A nanobody against dihydroneopterin aldolase

The nanobody covers a largely helical surface of 7,8-dihydroneopterin aldolase from Marinicella, where aromatic and small nonpolar side chains lie among charged ones. All structures and outcomes here come from computation, not from experiment.

Target: MDAITIENFRADTTIGVHDWEQQQKQPIIVNLRLECDCQEAADSDNIADALDYFTLTEHLKAFLAHNKCALIEYLAQQLIDEIFKVFPKVMAIDLHLQKPEAINNALVGVKLHRQR

Starting binder: QVQLQESGGGLVQPGGSLRLSCAASGSSIENFRFGWYRQDPGKGRELVALIYPSGTIVYAGSVKGRFTISRDNAKNTVYLEMSSLKPEDTAVYYCNAVLYRPGKRPEDFWGQGTQVTVSS

Co-folded model of the target and the binder:
Amino acid sequence: MDAITIENFRADTTIGVHDWEQQQKQPIIVNLRLECDCQEAADSDNIADALDYFTLTEHLKAFLAHNKCALIEYLAQQLIDEIFKVFPKVMAIDLHLQKPEAINNALVGVKLHRQR
Amino acid sequence: QVQLQESGGGLVQPGGSLRLSCAASGSSIENFRFGWYRQDPGKGRELVALIYPSGTIVYAGSVKGRFTISRDNAKNTVYLEMSSLKPEDTAVYYCNAVLYRPGKRPEDFWGQGTQVTVSS
């Protein structure tokens, strides 16, 4: 299946089970593989036929800026739900969310795969 | 709990303008994210614009520069000002409200939709 990729998307959000984490934002890193049929855009060279990844990244940045939750699993699922809700061309999502400041000497993350 | 009622749709010529309203009842709206979505026949419902409680706004690329979303918390109403309308803007337009609660799935509310038709 054709896909659009967005790699190393960085944003700040409120995430964590501790009270001090809920009082501030911390960086996260998101990698996305968005399955969508690219044939129409490939045939037409018309931006209207393509997945609007600029609007998608602006949407996710805004969503994450207003997000407040505890678990990276929950946040990853909410991101997927938002993409499916807003971008009807996306048929399946591979998402890798990392919380780089969670552990001093490790990079903790979650990987989810979901289909419509 | 929250009920949404769209109004302001109709028939308009290309290049014209319309103002859509989304009146909310059952709760104050200051803490909700609002959005306008539209649905073409035979296609999925797509984003038009979002407005967050902070005032942060996101537009779909196809409407940026032509449409403006705003909110009036005192009137419990969200607006979509549409200008330079094109035939491809023809769709049913839906208002969406979202309440995010810690530890729970987001709560979505939808209006019934209002038809916008752009044709000569």
């Amino acid at each position: 299946m054709d896909a659009i990729t967005i790699e190393n998307f960085r944003a700040d959000t409120t995430i964590g089970v501790h009270d001090w984490e809920q009082q501030q934002k911390q960086p996260i890193i998101v990698n996305l593989r968005l399955e969508c049929d690219c044939q129409e855009a490939a045939d037409s060279d018309n931006i209207a036929d393509a997945l609007d990844y600029f609007t998608l990244t602006e949407h996710l940045k805004a969503f994450l800026a207003h997000n407040k939750c505890a678990l990276i699993e929950y946040l990853a699922q909410q991101l997927i739900d938002e993409i499916f809700k807003v971008f009807p061309k996306v048929m399946a999502i591979d998402l890798h969310l990392q919380k780089p400041e969670a552990i001093n000497n490790a990079l903790v993350g979650v990987k989810l795969h979901r289909q419509r | 709990q929250v009920q949404l009622q769209e109004s302001g749709g109709g028939l308009v010529q290309p290049g014209g303008s319309l103002r859509l309203s989304c009146a909310a009842s059952g709760s104050s709206i200051e803490n909700f994210r609002f959005g306008w979505y539209r649905q073409d026949p035979g296609k999925g419902r797509e984003l038009v614009a979002l407005i967050y409680p902070s005032g942060t706004i996101v537009y779909a690329g196809s409407v940026k520069g032509r449409f403006t979303i705003s909110r009036d918390n005192a009137k419990n109403t969200v607006y979509l000002e549409m200008s330079s309308l094109k035939p491809e803007d023809t769709a049913v337009y839906y208002c969406n409200a979202v309440l995010y609660r810690p530890g729970k799935r987001p709560e979505d509310f939808w209006g019934q939709g209002t038809q916008v038709t752009v044709s000569s």

Numbering runs sequentially along each chain, not by an antibody scheme. At the start, the binder's CDR2 lies against target H59, A62, F63 and H66, while CDR3 reaches target Y74, Q78, E82 and K85. CDR1 adds a salt bridge to target E82, and framework Y37 and L47 cover target V86. Every swap is in the binder, and each mutant is built on and compared with the best design so far.

The first mutant combines V58I and Y59L in CDR2 with R101Y and P106S in CDR3. Binder V58 rests on target H59 and P106 on target Q78; Y59 grazes target T55, and R101 has no steady partner. This variant is predicted to bind about as well, so it is not kept. The larger I58 also reaches target E58 and A62, but S106 only brushes target Q78, and binder N96 loses its hydrogen bond to target K85. Gains and losses may cancel.

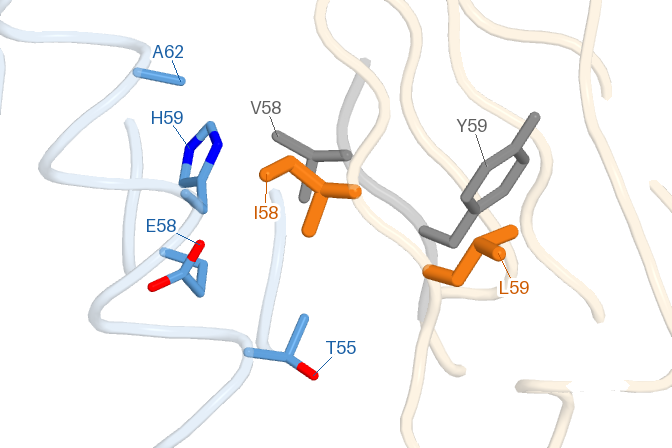
V58I and Y59L near target T55, E58, H59 and A62, with old side chains gray, new ones orange and target residues blue. The close-ups each come from a single predicted structure, whose polar contacts are dashed; only those that persist from model to model count as bonds in the text.

Next come Y52F, S54L, T56P and K104L. In CDR2, Y52 lies against target A62, F63 and H66 and hydrogen-bonds to the F63 backbone, S54 bonds to target H66, and T56 skims that patch. In CDR3, the K104 backbone bonds to target Y74. With these swaps, predicted binding is far weaker. No reliable pose emerges, though losing the hydroxyls at 52 and 54 plausibly costs their hydrogen bonds.

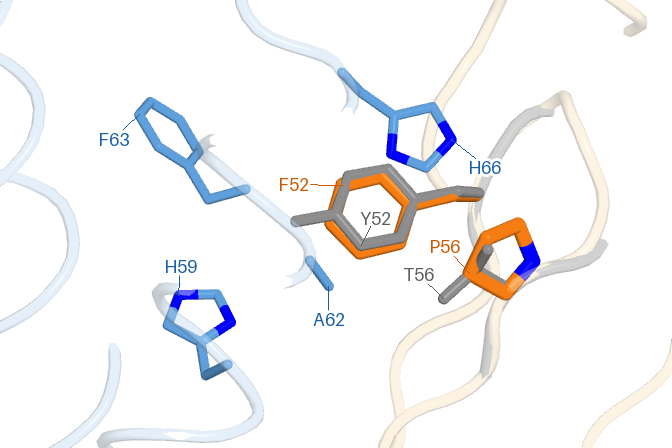
Y52F and T56P on the earlier pose, near target A62, F63 and H66.

Y52K and S54L change just the tyrosine and serine that meet target H66. Modelled binding deteriorates sharply. The complex is uncertain, but lysine probably cannot replace the ring's flat packing surface, and leucine's side chain cannot hydrogen-bond.

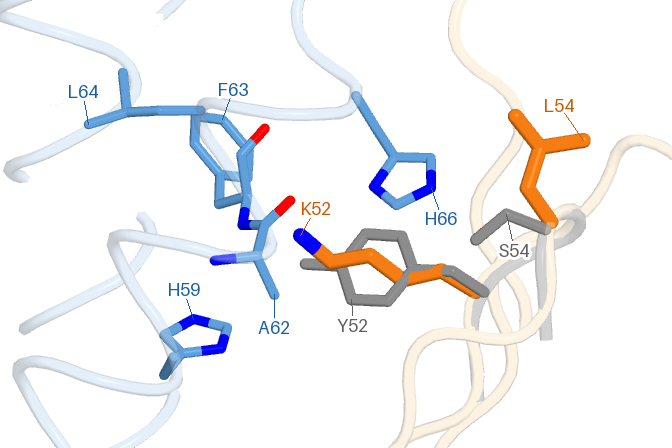
Y52K and S54L on the earlier pose, near target A62, F63 and H66.

V58I returns, now with Y100F and E107L in CDR3. Binder V58 touches target H59, Y100 leans on target F63 and bonds to target E82, and E107 has no lasting contact. The variant is predicted to bind better, and all three swaps carry forward. I58 covers target E58 and A62, F100 stays on target F63 without the hydrogen bond, and L107 remains free. The hydroxyl looks dispensable and isoleucine's extra carbon may help, though no swap is isolated.

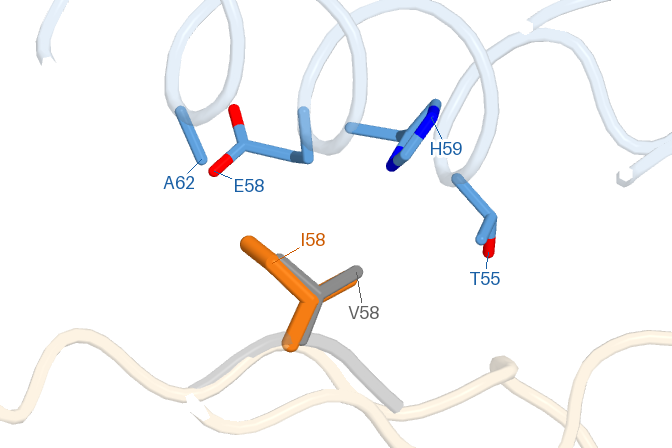
V58I beside target T55, E58, H59 and A62.

R33Y and D108W replace the binder's salt-bridge partners for target E82 and K85, while Y52E and I58E alter two residues resting on target A62. With all four in place, expected binding is far weaker. There is no dependable pose; lost charge pairs and new acids near target E58 could both contribute.

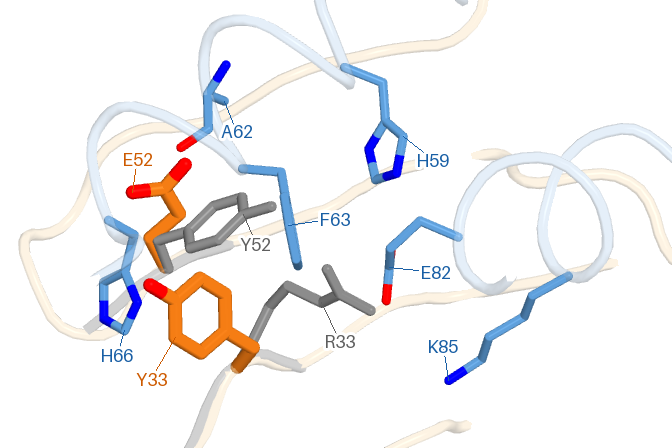
Y52E and R33Y on the earlier pose, near target F63, H66, E82 and K85.

Y52N and P106S put small polar residues where rings meet target F63 and Q78. Predicted binding falls steeply, and the binder finds no convincing placement. Because P106S appeared earlier in a roughly neutral mutant, the tyrosine is the likelier cause.

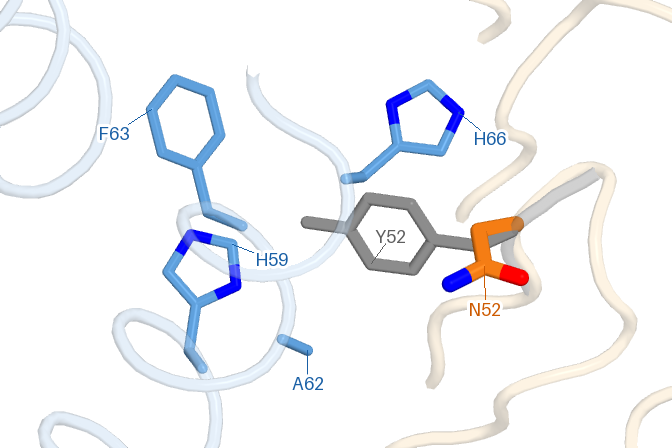
Y52N on the earlier pose, near target A62, F63 and H66.

Another mutant carries L50R, N96G, F100Y and R101W. Binder L50, in CDR2, sits on target H59; in CDR3, N96 bonds to target K85, F100 touches target F63, and R101 is free. The variant is computed to bind far worse. Without a trustworthy pose, I can only suspect the new charge at 50 and the missing amide at 96, since the starting design accommodates Y100.

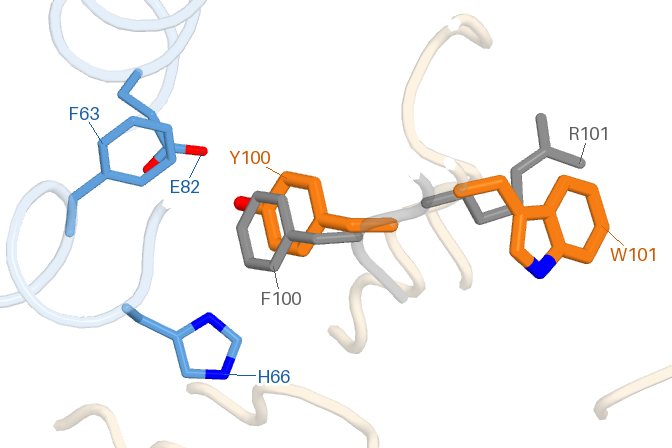
F100Y and R101W on the earlier pose, near target F63, H66 and E82.

Y52D, N96D, F100A and R105K change both rings on target F63, the amide bonded to target K85 and an arginine grazing target Y74. With these in place, modelled binding is much weaker. D96 gains a salt bridge to target K85, but D52 scarcely reaches target H66, A100 and K105 make no steady contact, and I58 leaves target A62. The charge pair apparently cannot repay the lost aromatic packing.

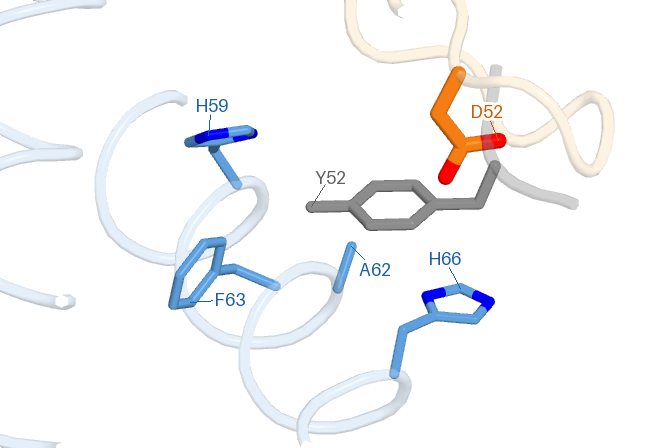
Y52D beside target H59, A62, F63 and H66.

L50K, Y52L, P106V and D108P alter contacts with target H59, F63, Q78 and K85, respectively. Predicted binding deteriorates badly. The pose is unresolved, but leucine lacks the tyrosine's hydroxyl, and proline at 108 removes a charge and may distort CDR3.

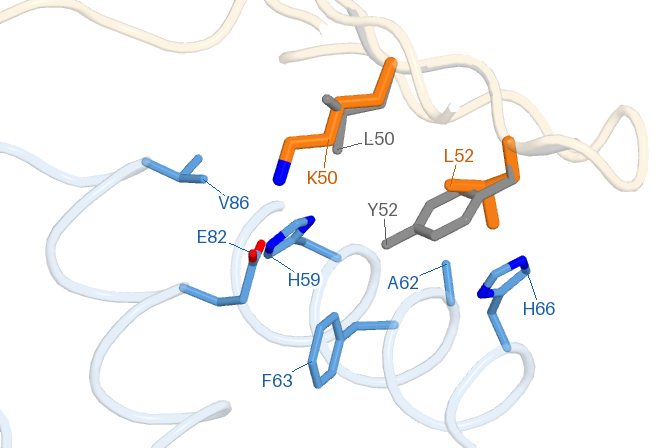
Y52L and L50K on the earlier pose, near target H59, F63, H66 and E82.

S54D and T56E bring acids into CDR2. In the best design so far, S54 no longer has a steady contact, and T56 just brushes target A62. This variant is predicted to bind better, and both swaps stay. D54 hydrogen-bonds to target H66, and E56 lies against target A62 and H66. Framework E46 gains target P88, while Y52 loses its packing against target F63. Carboxylates plausibly suit the histidine, which can donate a hydrogen bond and sometimes carries positive charge.

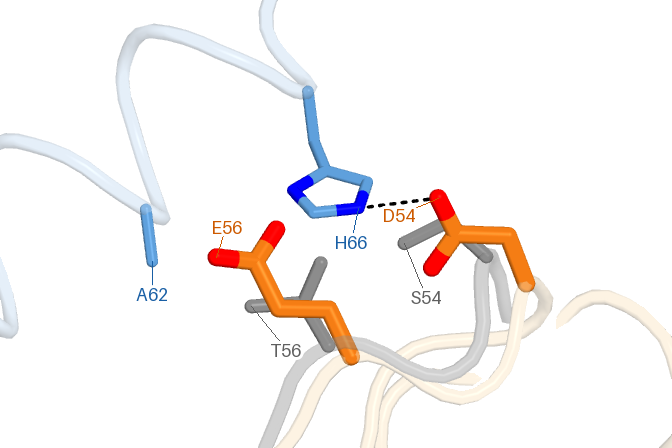
T56E and S54D beside target A62 and H66.

R33S, D54N and D108E change the partners of target E82, H66 and K85. With these swaps, computed binding is far weaker. E108 keeps its salt bridge, but S33 loses target E82, N54 hardly meets target H66, and E56 slips off it. New packing elsewhere, including binder R105 on target Y74, seems not to make up for the charges removed at 33 and 54.

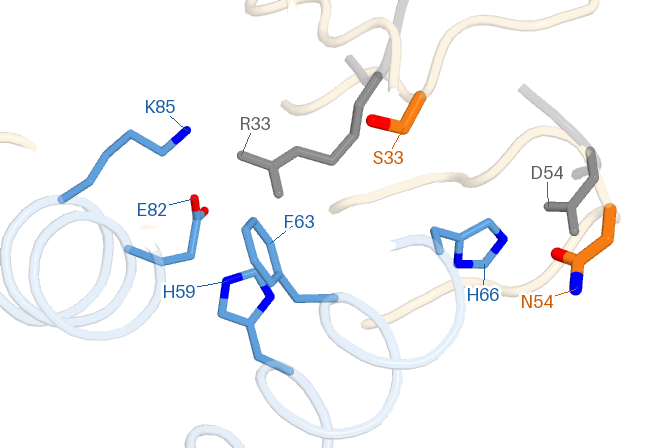
R33S and D54N near target F63, H66, E82 and K85.

F32Y and F34L in CDR1 come with I57T in CDR2 and K104R in CDR3. Only K104 has a steady contact, its backbone bond to target Y74. Predicted binding improves, and all four are kept. R104 holds the same bond, and the others still lack partners. Elsewhere, Y37 gains target K85, and I58 takes over target H59 from L50. These contacts don't clearly explain the gain; the loops may settle differently.

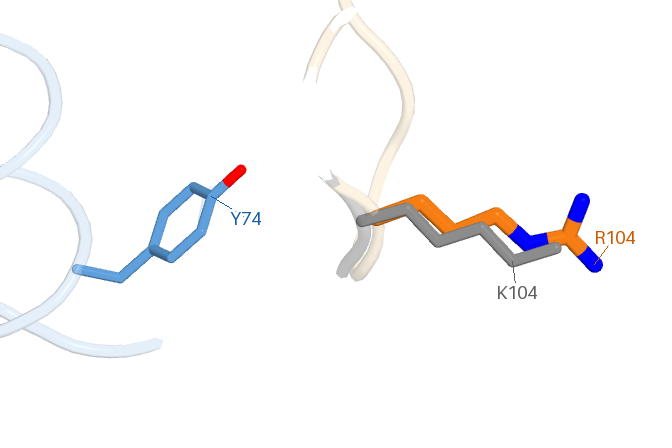
K104R beside target Y74.

N96Y and P106T replace the CDR3 residues bonded to target K85 and resting on target Q78. The variant is expected to bind far worse. Y96 still bonds to target K85 and also lies against it, but T106 only skims target Y74 and Q78, and R104 loses its backbone bond. Proline may help hold this loop in shape, although serine was tolerated in the first mutant, so bulk at 96 may also matter.

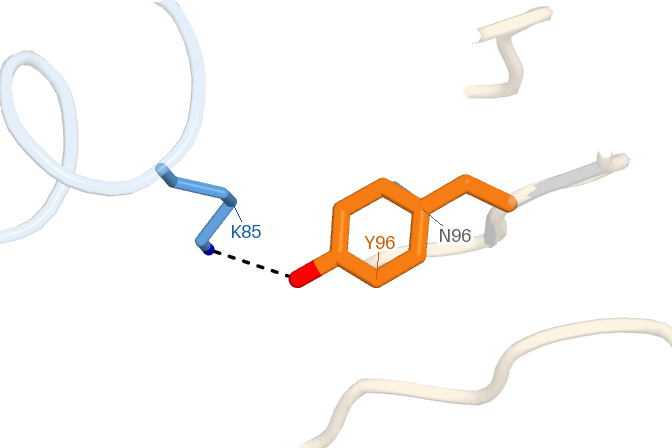
N96Y beside target K85.

Next are L50M, Y52R, F100I and D108G. Binder L50 now only grazes target H59, Y52 and F100 engage target F63, and D108 pairs with target K85. With these in place, predicted binding is much weaker. No credible pose results, perhaps because two rings and a salt bridge go at once.

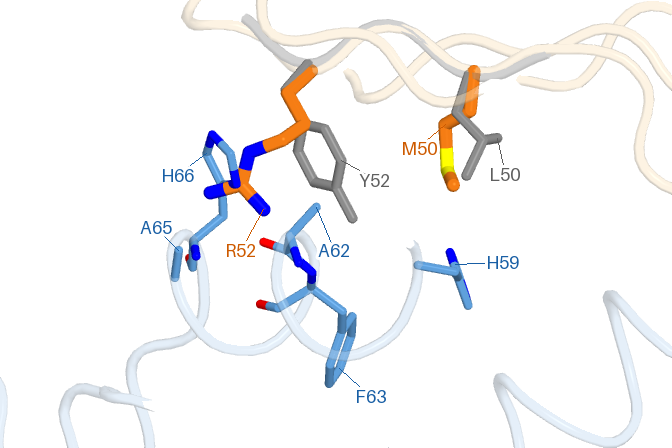
Y52R and L50M on the earlier pose, near target H59, A62, F63 and H66.

L50A, D54E, R105K and D108S alter light contacts with target H59 and Y74, the hydrogen bond to target H66 and the bridge to target K85. Modelled binding drops sharply, leaving the geometry uncertain. Losing the charge at 108 is a plausible cause, and glutamate may be too long at 54.

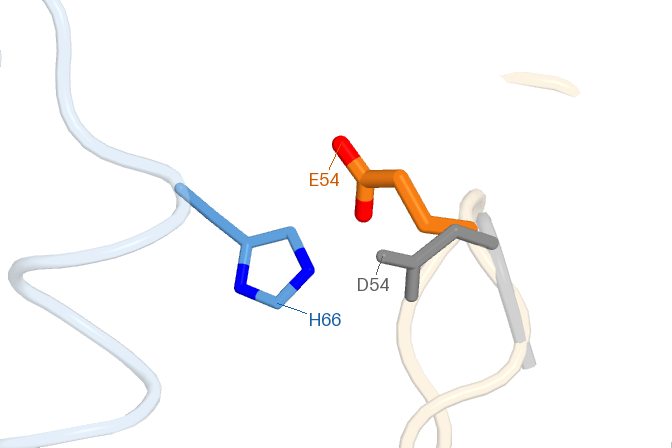
D54E on the earlier pose, beside target H66.

E56D, Y59N and N96W change residues that respectively lean on target H66, graze target T55 and bond to target K85. The variant is predicted to bind far worse. D56 and N59 keep similar contacts. W96 presses against target K85 and V86 without the hydrogen bond, while framework Y37 and W110 lose target K85 and E46 loses target P88. The bulky indole probably crowds out its neighbors.

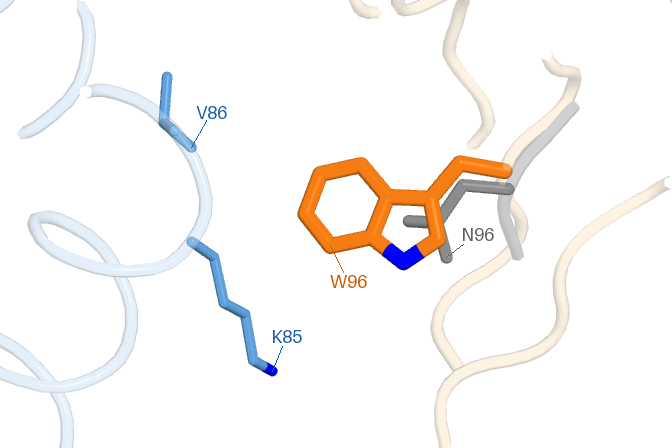
N96W beside target K85 and V86.

L50V, Y52G and R105L swap the tyrosine on target A62 and H66, plus residues skimming target H59 and Y74. With these swaps, expected binding is far weaker. The pose cannot be trusted, but glycine presumably leaves the tyrosine's patch uncovered.

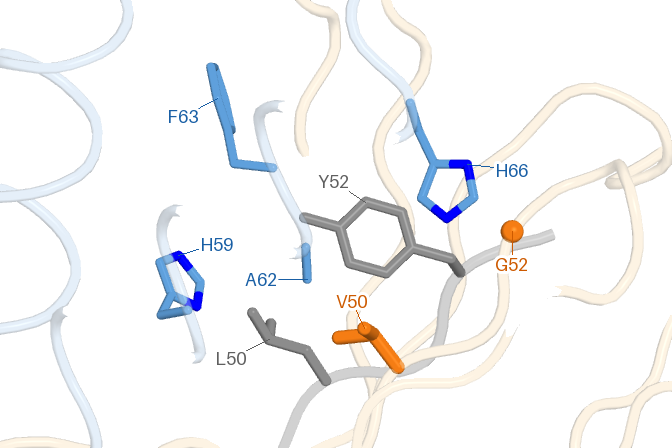
Y52G and L50V near target H59, A62, F63 and H66.

Y52R and F100I now appear by themselves, replacing the two rings around target F63. Predicted binding deteriorates severely, with no settled pose. This pair is therefore enough to do the damage without the earlier L50M and D108G, probably through lost aromatic packing and the missing backbone bond.

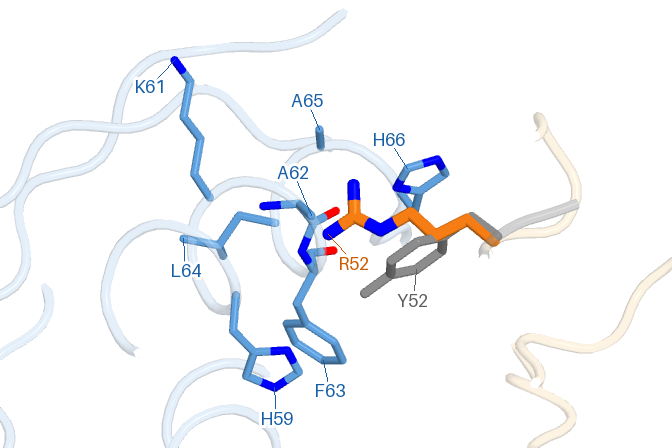
Y52R on the earlier pose, near target A62, F63 and H66.

R33V, E56V and I58V put valine at the bridge to target E82, the contact with target H66 and the packing across target E58, H59 and A62. The variant is computed to bind far worse. V33 has no steady contact, V56 still meets target H66, and V58 retains only target H59, which L50 also regains. The lost salt bridge and the smaller footprint at 58 are the likely costs.

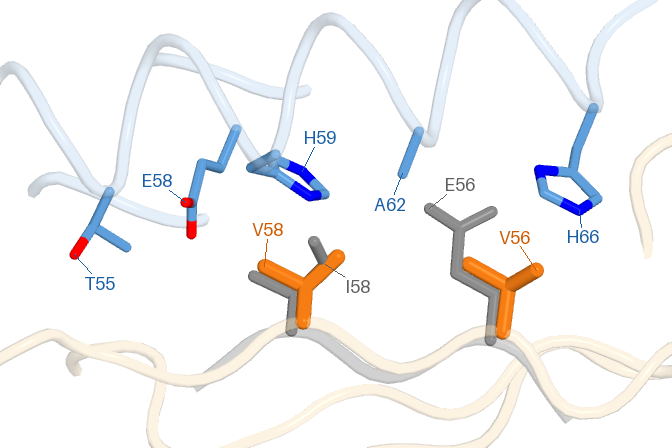
I58V and E56V near target E58, H59, A62 and H66.

The best design overall carries F32Y, F34L, S54D, T56E, I57T, V58I, Y100F, K104R and E107L. It is predicted to bind far better than the start, with a confidently modelled interface.

Final binder: QVQLQESGGGLVQPGGSLRLSCAASGSSIENYRLGWYRQDPGKGRELVALIYPDGETIYAGSVKGRFTISRDNAKNTVYLEMSSLKPEDTAVYYCNAVLFRPGRRPLDFWGQGTQVTVSS

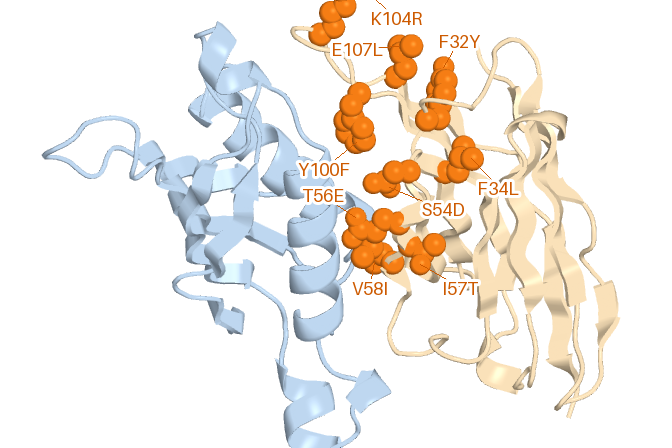
The final complex, with the target pale blue, the binder pale orange and side chains that differ from the start as orange spheres.

The predictions favor tyrosine at binder position 52, covering target A62 and H66 and bonding to the target F63 backbone, with an aromatic ring at 100 against that phenylalanine. Around them, they favor isoleucine at 58 across target E58, H59 and A62, and aspartate at 54 with glutamate at 56 beside target H66. Across the site, they favor arginine at 33 for target E82, and an acid at 108 with a compact asparagine at 96 for target K85, leaving room for framework Y37 and W110. Proline at 106 suits target Q78, while position 104 holds target Y74 through its backbone and accepts lysine or arginine.

Since swaps always come in groups, these individual preferences are inferences. The clearest thing to avoid is replacing binder Y52, as every mutant that does so is predicted to bind far worse. The predictions also argue against removing the charges at 33 or 108, losing the ring at 100, or putting a bulky aromatic at 96.